# Fitting a Nanobody to a LytTR DNA-Binding Domain

A flat protein surface made of strands offers a binder few deep pockets. The site studied here has exposed tyrosines and a leucine that invite greasy or aromatic contact, threonines and a glutamine that can form hydrogen bonds, and lysines that favor negative partners. A good binder must satisfy all three kinds of chemistry at once, with side chains that fit beside one another.

The target is a LytTR family DNA-binding domain-containing protein from *Imperialibacter*, and the binder is a nanobody, a single antibody domain that makes contact mainly through three loops, CDR1 to CDR3. Every structure and every outcome below is computed; none has been measured. Numbering runs sequentially along each chain and does not follow an antibody scheme.

Target sequence: MDNFIFVKTGKSFVKIDSNDLVVIKGLGNYVQLQTTDCQKHTVYKSLKGVIEKLPDDFMRVHNSYIVNIRHIDKVEDNHVFIAGEKISVSSNYRQCLLERIEQHQL

Starting nanobody sequence: QVQLVESGGGLVQAGGSLRLSCAASGSISSLIPMGWYRQAPGKERELVAAIILENGATYYADSVKGRFTISRDNAKNTVYLQMNSLKPEDTAVYYCAAYDEETGEPYWGQGTQVTVSS

Predicted complex (target, then binder):
């Protein structure tokens, strides 16, 4: 389980604890990482390339979105509510998301 | 709506230099990455250089490292590609691209031809 990553920001490398990553949004050949402190980091990576370096807590829910399941507030009507955002779950990802929710269901 | 306007392309001798410009206009407050792509005949469009507008981080294709430099002006609405030591292999249509943070959709310029002769 990778607990942290580094992202390049200008002349610096910023360390980010994976538990602090909330939402990852695809922007063409780039991804935007949103953290718990409401900061955003844009890097030249694909969503596939990023999720391979992250723990199993990260799930793809849309062609353009990866979410950290530890930060999901609720799932309703095929939407994930996370960090004040409402993200539509594409049909391709619905079964995997439901199976994951059932694993943690009381 | 965002518009991207490229300029600076043309014909140049091998070893020469060109500077491409890309000016963004319209609703530009949500643009984050801007960059240059190129497409040579018979090849796929490839990234040449990119700059992350929020922090100035830059990325280059291996084939242009050390020869090309991407930069922006202080207004953050224009990016440049300084192309030095040009080779015939650099001949391509060069496109400016930007991505909208809110929609995730790309905006493309019309492209500018760069031709490097021996």

In the starting model, binder Ile32 (CDR1) sits against target Thr42, while Pro33 (CDR1), Ala50 and Ile52 (both CDR2) meet target Tyr30. Ile52 also reaches Thr42. Tyr59 (CDR2) and framework Leu47 lie against target Tyr44, framework Tyr37 hydrogen-bonds to Asn29, and Asn55 (CDR2) rests on Thr9. In CDR3, Tyr99 covers Leu27, Gly28 and Tyr30. Glu101 pairs with Lys40 and packs against Gln32, and the backbones of Glu101 and Glu102 hydrogen-bond to Lys25.

## Round 1: P33F/E54H/A57G/D100W

This round changes one CDR1 residue, two in CDR2 and one in CDR3. The set is disfavored by the calculation, so the starting design stays the best so far. Pro33 had been packing on target Tyr30, while Glu54, Ala57 and Asp100 made only glancing contacts. The model does not settle on a pose for the variant, so its new contacts cannot be read. One possible reason is bulk, since Phe and Trp are much larger than the residues they replace, but the four effects cannot be separated.

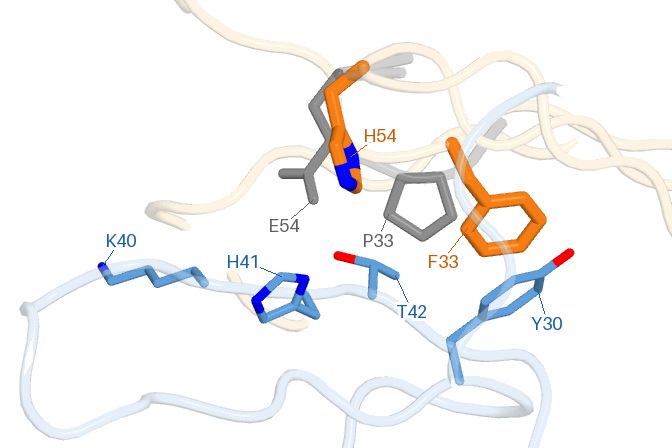
Close-up of P33F and E54H near target Tyr30, Lys40, His41 and Thr42, with the old side chain in gray, the new one in orange and the target's residues in blue. These views use one predicted model apiece and draw its polar contacts as dashes; a bond that most other predictions lack is treated as absent in the text.

## Round 2: Y99I

A single substitution in CDR3 replaces an aromatic residue with a smaller, greasy one. Predicted binding is stronger, and Ile99 is carried forward. Tyr99 had covered target Leu27, Gly28 and Tyr30; Ile99 keeps Leu27 and Tyr30 but gives up Gly28. Elsewhere, binder Glu54 gains a hydrogen bond to Thr42. That new bond may contribute, though the contacts at position 99 alone do not explain the gain.

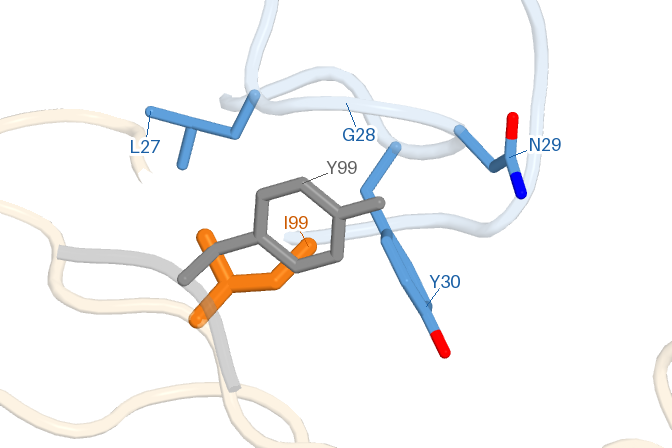
Close-up of Y99I with target Leu27, Gly28, Asn29 and Tyr30.

## Round 3: I32T/P33T

Two neighboring CDR1 residues both become threonine. The calculation strongly disfavors the pair, and the best design so far is unchanged. Before the substitutions, Ile32 packed on target Thr42 and Pro33 on Tyr30. No reliable placement emerges for the variant. Threonine is more polar than either original residue, so a weaker greasy contact is a plausible cause, without showing which position matters more.

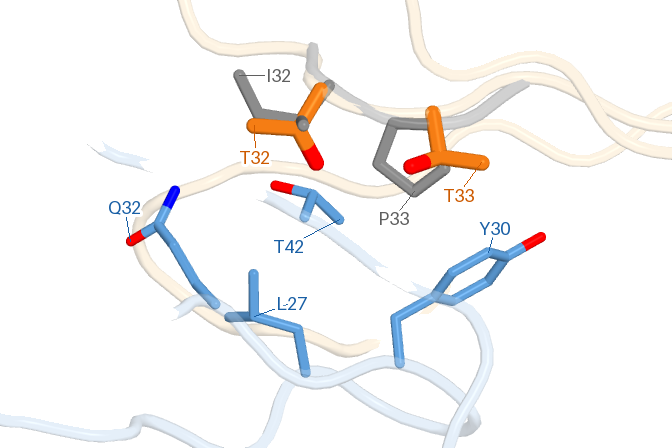
Close-up of I32T and P33T, laid onto the earlier design's pose, with target Leu27, Tyr30, Gln32 and Thr42.

## Round 4: P33G/E54R/Y59W/G104R

Substitutions in all three loops are combined here. Predicted binding is far weaker, and none of them is kept. The set removes Pro33 from target Tyr30, replaces the Glu54 that hydrogen-bonded to Thr42, and alters Tyr59, which packed on Tyr44. Gly104 had only brushed Leu27 and Gly28. The variant's pose is unresolved. Two new arginines add positive charge to a site that already holds lysines, which may contribute, but no single change can be blamed.

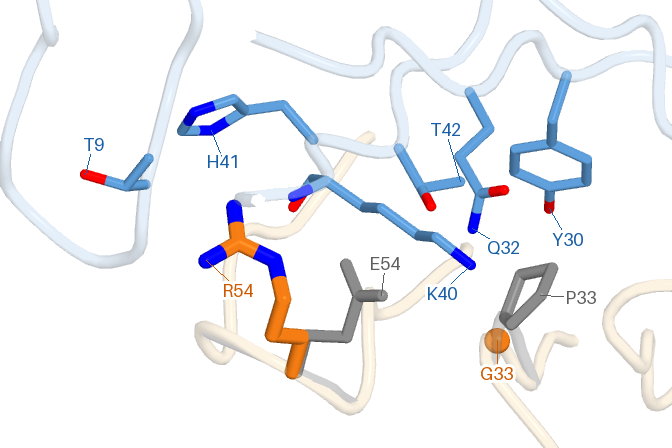
Close-up of E54R and P33G, laid onto the earlier design's pose, with target Thr9, Tyr30, Gln32, Lys40, His41 and Thr42.

## Round 5: E54D/P106Q

One substitution shortens an acidic side chain in CDR2, and the other puts a polar residue late in CDR3. The pair is favored by the calculation and becomes part of the best design so far. Asp54 loses the hydrogen bond that Glu54 made to target Thr42, and Gln106 merely grazes Gly28. The larger shifts are elsewhere: Glu101 now hydrogen-bonds to Thr42 and packs on Leu27, but gives up its backbone bond to Lys25 and its packing on Gln32. Pro33 gains contact with Thr42 as Ile32 loses it. This exchange does not clearly account for the improvement.

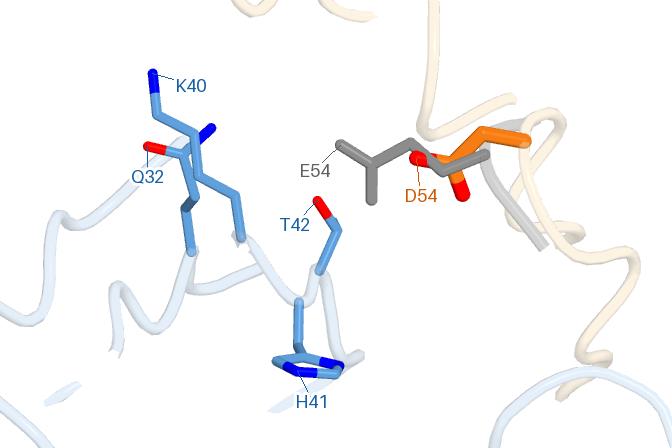
Close-up of E54D with target Gln32, Lys40, His41 and Thr42.

## Round 6: I99Q/E101S

Two CDR3 residues change, one from greasy to polar and one from acidic to small and neutral. Predicted binding drops by a large margin, and the previous best stands. Ile99 had packed on target Leu27 and Tyr30, and Glu101 had packed on Leu27 and Thr42 while hydrogen-bonding to Gln32 and Thr42. The variant has no dependable pose. Polar Gln99 probably suits the greasy patch less well, but the loss of Glu101 is an equally open explanation.

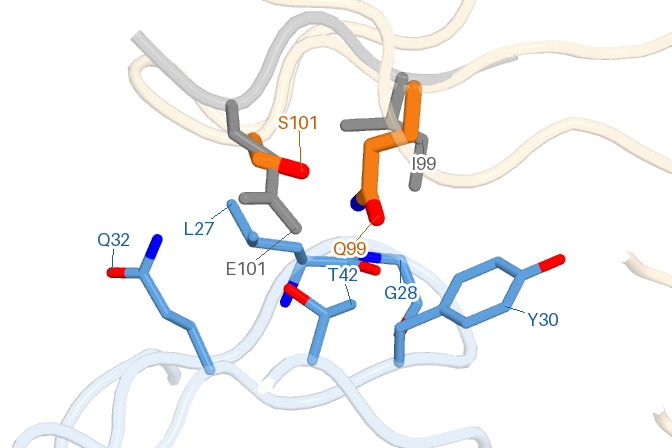
Close-up of E101S and I99Q, laid onto the earlier design's pose, with target Leu27, Gly28, Tyr30, Gln32 and Thr42.

## Round 7: P33G/I99Y/E101Q/E102D

This set restores tyrosine at position 99 and changes one CDR1 residue and two more in CDR3. Predicted binding is stronger, and all four substitutions are carried forward. Tyr99 again covers target Leu27, Gly28 and Tyr30, and its side chain now hydrogen-bonds to the backbone of Gly28. Gly33 and Gln101 touch the target less than their predecessors did, and position 102 has no lasting contact either way. Ile32 moves onto Leu27 and Tyr30, Tyr37 gains a hydrogen bond to Tyr44, and Ala50 loses Tyr30. Tyrosine's ability to pack and hydrogen-bond together may help, but the gain belongs to the set.

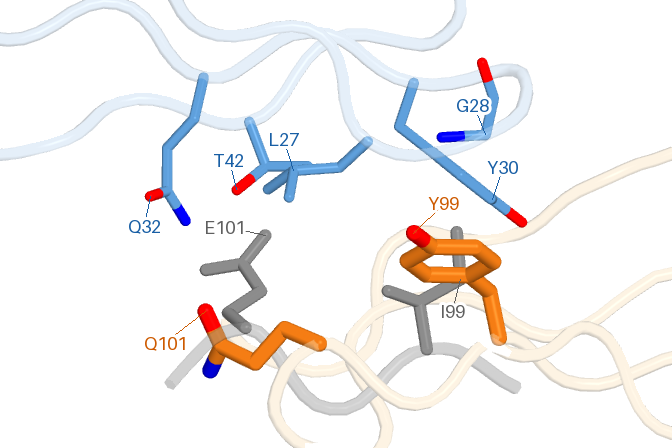
Close-up of I99Y and E101Q with target Leu27, Gly28, Tyr30, Gln32 and Thr42.

## Round 8: G56Y/Q106R

Here a CDR2 glycine becomes a bulky aromatic, and a CDR3 glutamine becomes a positively charged arginine. The calculation disfavors the pair strongly, leaving the best design so far as it was. Arg106 does gain a hydrogen bond to target Asn29, where Gln106 had made only slight contact. Tyr56, like Gly56, just brushes Gly10. The listed contacts do not explain the loss; they do show that an added hydrogen bond is no guarantee of a better prediction.

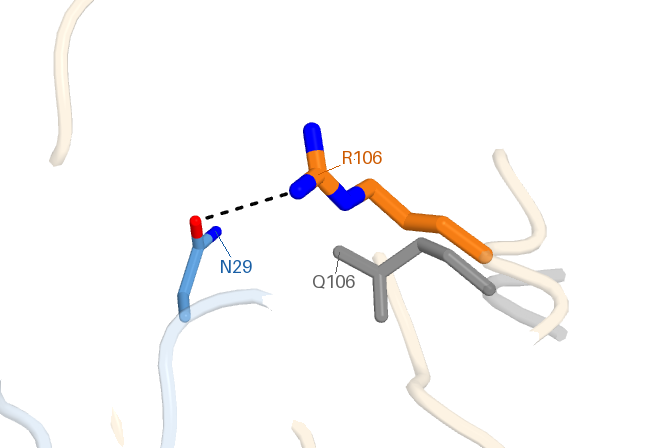
Close-up of Q106R with target Asn29.

## Round 9: D54N/Y59W

Both substitutions fall in CDR2: one removes a negative charge, and the other exchanges one aromatic for a larger one. Predicted binding is far weaker, and neither is retained. Trp59 still packs on target Tyr44 but loses Val43, which Tyr59 had also touched. Nearby, Tyr37 loses its hydrogen bond to Tyr44, Ala50 its packing there, and Thr58 its backbone bond to Lys8. The larger tryptophan may disturb its neighbors, although D54N changes at the same time.

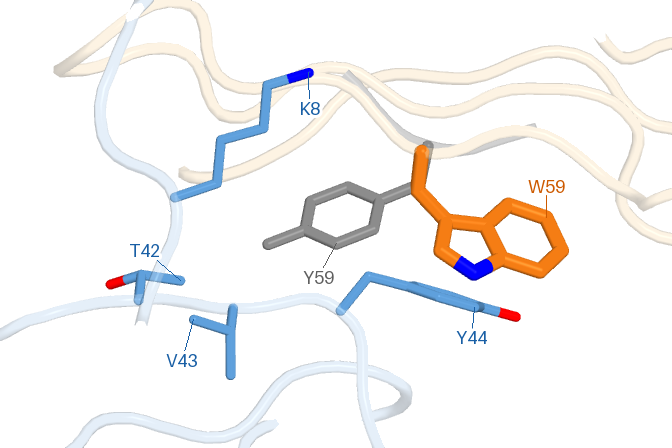
Close-up of Y59W with target Lys8, Thr42, Val43 and Tyr44.

## Round 10: A50H/I52L/D54R/T58I

Four CDR2 residues change together. The result is strongly disfavored by the calculation, and the previous best remains. Ala50 had packed on target Tyr44, Ile52 on Tyr30 and Thr42, and Thr58 had hydrogen-bonded to Lys8 through its backbone; Asp54 only skimmed Thr42. The model gives no trustworthy pose for the variant. Replacing an acid with arginine near a lysine-bearing strand is one plausible problem among four.

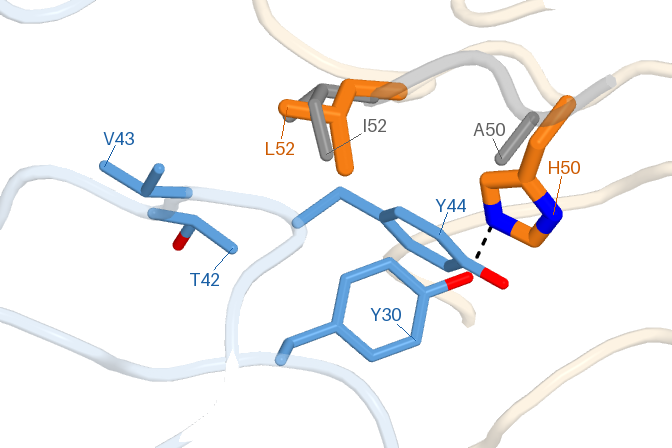
Close-up of I52L and A50H with target Tyr30, Thr42, Val43 and Tyr44.

## Round 11: Y59F

This single CDR2 substitution removes only a hydroxyl group and keeps the aromatic ring. Predicted binding is nevertheless far weaker, and Tyr59 stays. It had packed on target Val43 and Tyr44, whereas Phe59 comes without a settled pose. Because nothing else changes, the loss can be assigned to this position. The hydroxyl seems to matter, although no hydrogen bond from it to the target appears among the contacts.

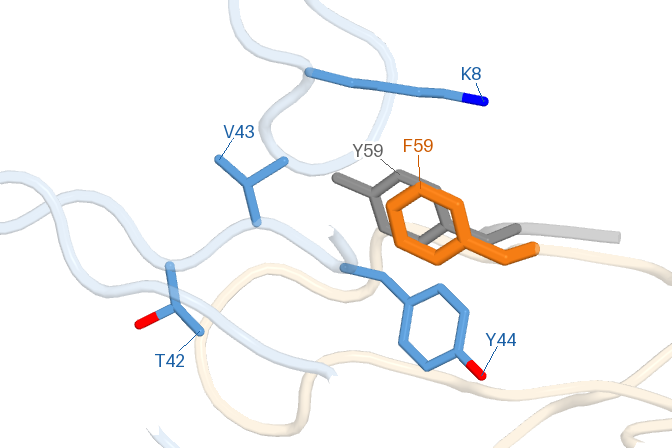
Close-up of Y59F with target Lys8, Thr42, Val43 and Tyr44.

## Round 12: M34V/D54F/Y59L/Y99R

The substitutions span all three loops and replace two tyrosines, one with leucine and one with arginine. The calculation disfavors them by a wide margin, and the best design so far is kept. Tyr59 had packed on target Val43 and Tyr44; Tyr99 had covered Leu27, Gly28 and Tyr30 and bonded to the backbone of Gly28. Met34 and Asp54 contributed little direct contact. The new arrangement is unresolved. Losing two aromatic residues at once is a likely burden, but the set does not rank the four changes.

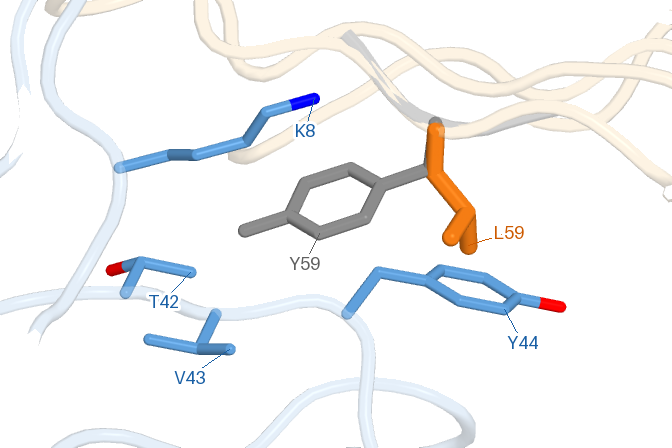
Close-up of Y59L, laid onto the earlier design's pose, with target Lys8, Thr42, Val43 and Tyr44.

## Round 13: I32L/D54N/T58S/Y59V

These four changes look milder, since most swap a residue for one of similar character. Even so, predicted binding is far weaker, and the design to beat is the same. Ile32 had packed on target Leu27 and Tyr30, Tyr59 on Val43 and Tyr44, and the Thr58 backbone had bonded to Lys8. No firm pose is available for comparison. Val59 lacks both the ring and the hydroxyl of tyrosine, which probably hurts; the part played by Leu32 remains unknown.

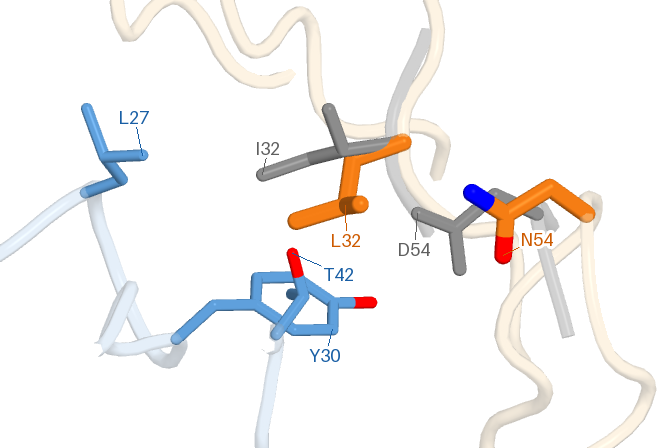
Close-up of I32L and D54N, laid onto the earlier design's pose, with target Leu27, Tyr30 and Thr42.

## Round 14: I32E

One CDR1 residue changes from greasy to negatively charged. The substitution is strongly disfavored by the calculation, and Ile32 is retained. It had packed on target Leu27 and Tyr30. Glu32 has no well-defined placement, but the likely reason is simple: a charged side chain is a poor match for a greasy contact. With no other change in the round, the effect belongs to this position.

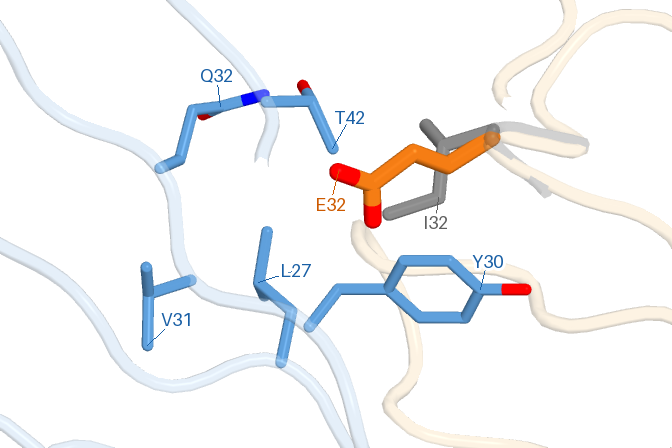
Close-up of I32E, laid onto the earlier design's pose, with target Leu27, Tyr30, Val31, Gln32 and Thr42.

## Round 15: G33P/Q101E

Both positions return to their starting residues, one in CDR1 and one in CDR3. Predicted binding falls sharply, so Gly33 and Gln101 stay. In the best design so far, each makes only light contact, Gly33 with target Tyr30 and Gln101 with Gln32. The variant's contacts cannot be read with any assurance, and those known beforehand do not explain so large a loss. Residues that served in an earlier design evidently need not suit a later one.

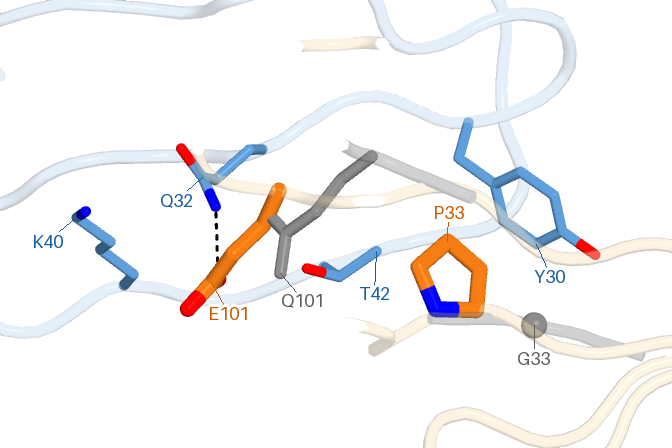
Close-up of Q101E and G33P with target Tyr30, Gln32, Lys40 and Thr42.

## Round 16: I52T/T58E

Two CDR2 residues become more polar, one of them acidic. The pair is disfavored by the calculation, and the best design so far does not change. Thr52 still packs on target Tyr30 and Thr42. Glu58 keeps the backbone hydrogen bond to Lys8 and adds a salt bridge with Lys11, while Asp54 gains a hydrogen bond to Thr42. The prediction worsens despite these additions, perhaps because threonine offers less greasy surface than isoleucine.

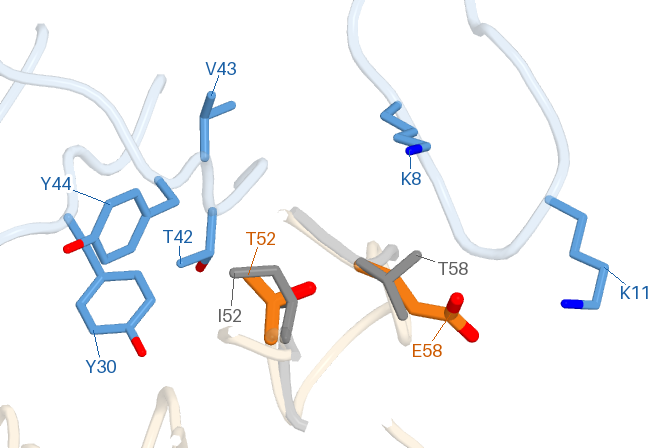
Close-up of I52T and T58E with target Lys8, Lys11, Tyr30, Thr42, Val43 and Tyr44.

## Round 17: A50V/G104E

A small CDR2 residue grows slightly, and a CDR3 glycine becomes acidic. Predicted binding is stronger, and both substitutions are carried forward. Ala50 had packed only on target Tyr44; Val50 reaches Tyr30 as well. Glu104 forms a salt bridge with Lys25 and packs on Leu27, where Gly104 had no lasting contact. Ile32 also gains Thr42. Added greasy contact and opposite charges offer a sensible explanation, though the two contributions are not separated.

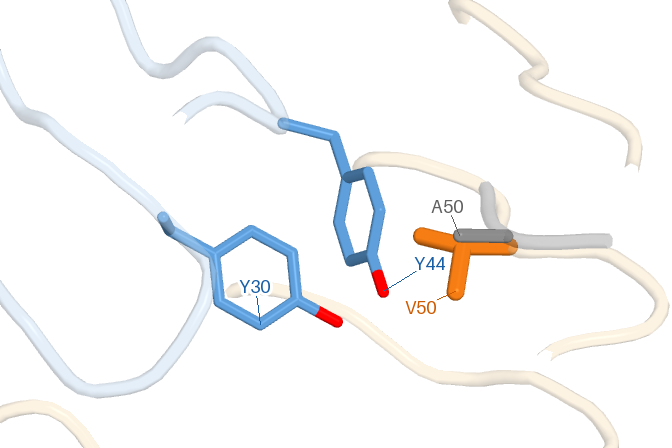
Close-up of A50V with target Tyr30 and Tyr44.

## Round 18: A57E/Y99F

One substitution adds an acid in CDR2, and the other removes the hydroxyl of Tyr99 in CDR3. The calculation strongly disfavors the combination, and neither is adopted. Glu57 still packs on target Lys8 and gains a hydrogen bond to the backbone of Gly10. Phe99 keeps Leu27, Gly28 and Tyr30 but loses the bond to the Gly28 backbone, and Thr58 loses its backbone bond to Lys8. Phenylalanine cannot replace tyrosine's hydrogen bond, which may be part of the cost.

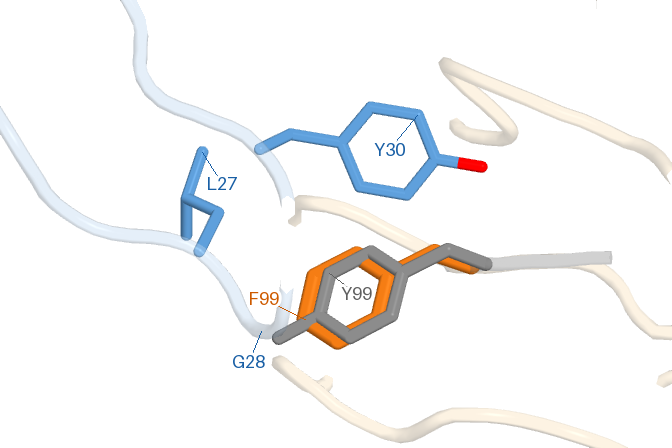
Close-up of Y99F with target Leu27, Gly28 and Tyr30.

## Round 19: G56L/Y99N

A CDR2 glycine becomes leucine, and Tyr99 becomes a small polar residue. Predicted binding is weaker, and the best design so far is left in place. Asn99 packs only on target Tyr30, losing Leu27 and both contacts with Gly28. Leu56 touches Gly10 as lightly as Gly56 did, while Ala57 gains packing on Thr9. The smaller, non-aromatic Asn99 probably covers the patch less well, but G56L may also contribute.

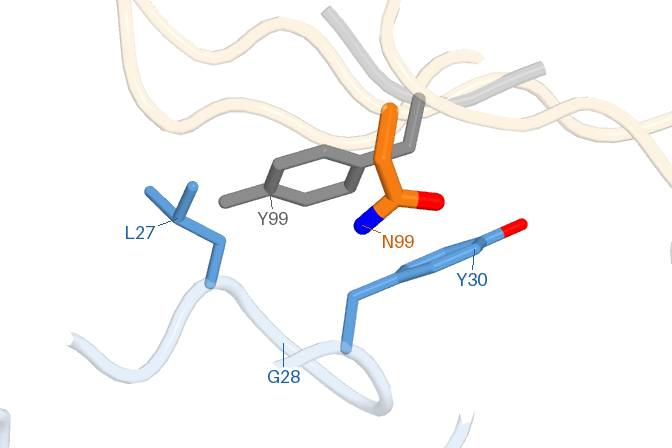
Close-up of Y99N with target Leu27, Gly28 and Tyr30.

## The best design overall

The best design overall is the one reached in Round 17. Relative to the start it carries P33G/A50V/E54D/E101Q/E102D/G104E/P106Q, with tyrosine back at position 99. Its predicted binding is far stronger than that of the starting design, and its modelled interface is well defined.

Final nanobody sequence: QVQLVESGGGLVQAGGSLRLSCAASGSISSLIGMGWYRQAPGKERELVAVIILDNGATYYADSVKGRFTISRDNAKNTVYLQMNSLKPEDTAVYYCAAYDQDTEEQYWGQGTQVTVSS

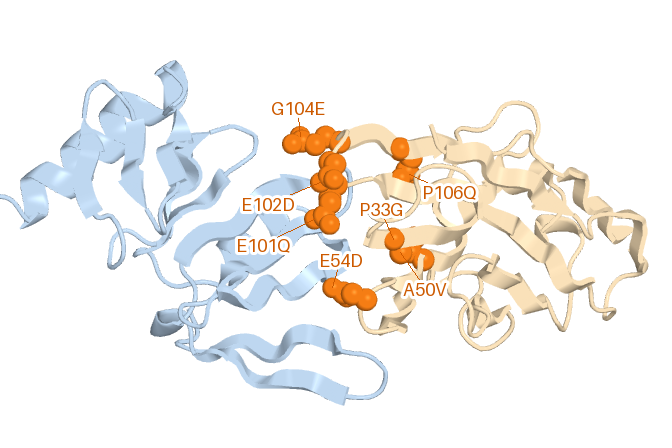
The whole final complex, with the target in pale blue, the binder in pale orange and the side chains that differ from the start as orange spheres.

## What this target wants from a binder

The predictions favor a greasy and aromatic core over target Leu27, Tyr30 and Tyr44. Binder position 59 calls for tyrosine: phenylalanine alone is strongly disfavored, and every set containing tryptophan, leucine or valine there also loses. Position 32 suits isoleucine, and a negative charge there is clearly unwelcome. Isoleucine at 52 and valine at 50 fit the same surface, though their effects were never isolated.

Position 99 needs a side chain that covers Leu27 and Tyr30. Isoleucine beats tyrosine in the starting design, yet tyrosine returns within a favored set and adds a bond to the Gly28 backbone. Sets with glutamine, arginine, phenylalanine or asparagine there all lose.

At the edge, the predictions favor an acid at 104, facing target Lys25; arginine there appeared only in a losing set. Aspartate at 54 and glutamine at 101 also belong to the best design, but their separate value is unknown. Near Lys8, Thr9 and Gly10, the backbone of Thr58 and the residue Asn55 hold the strand, and every set that altered 56, 57 or 58 was disfavored.

What to avoid, then, is charge within the greasy core, the loss of Tyr59's hydroxyl, and the assumption that one more hydrogen bond or salt bridge must help. Context matters as well: glycine at 33 loses in one set and wins in another, so a substitution is best judged in the design that will carry it.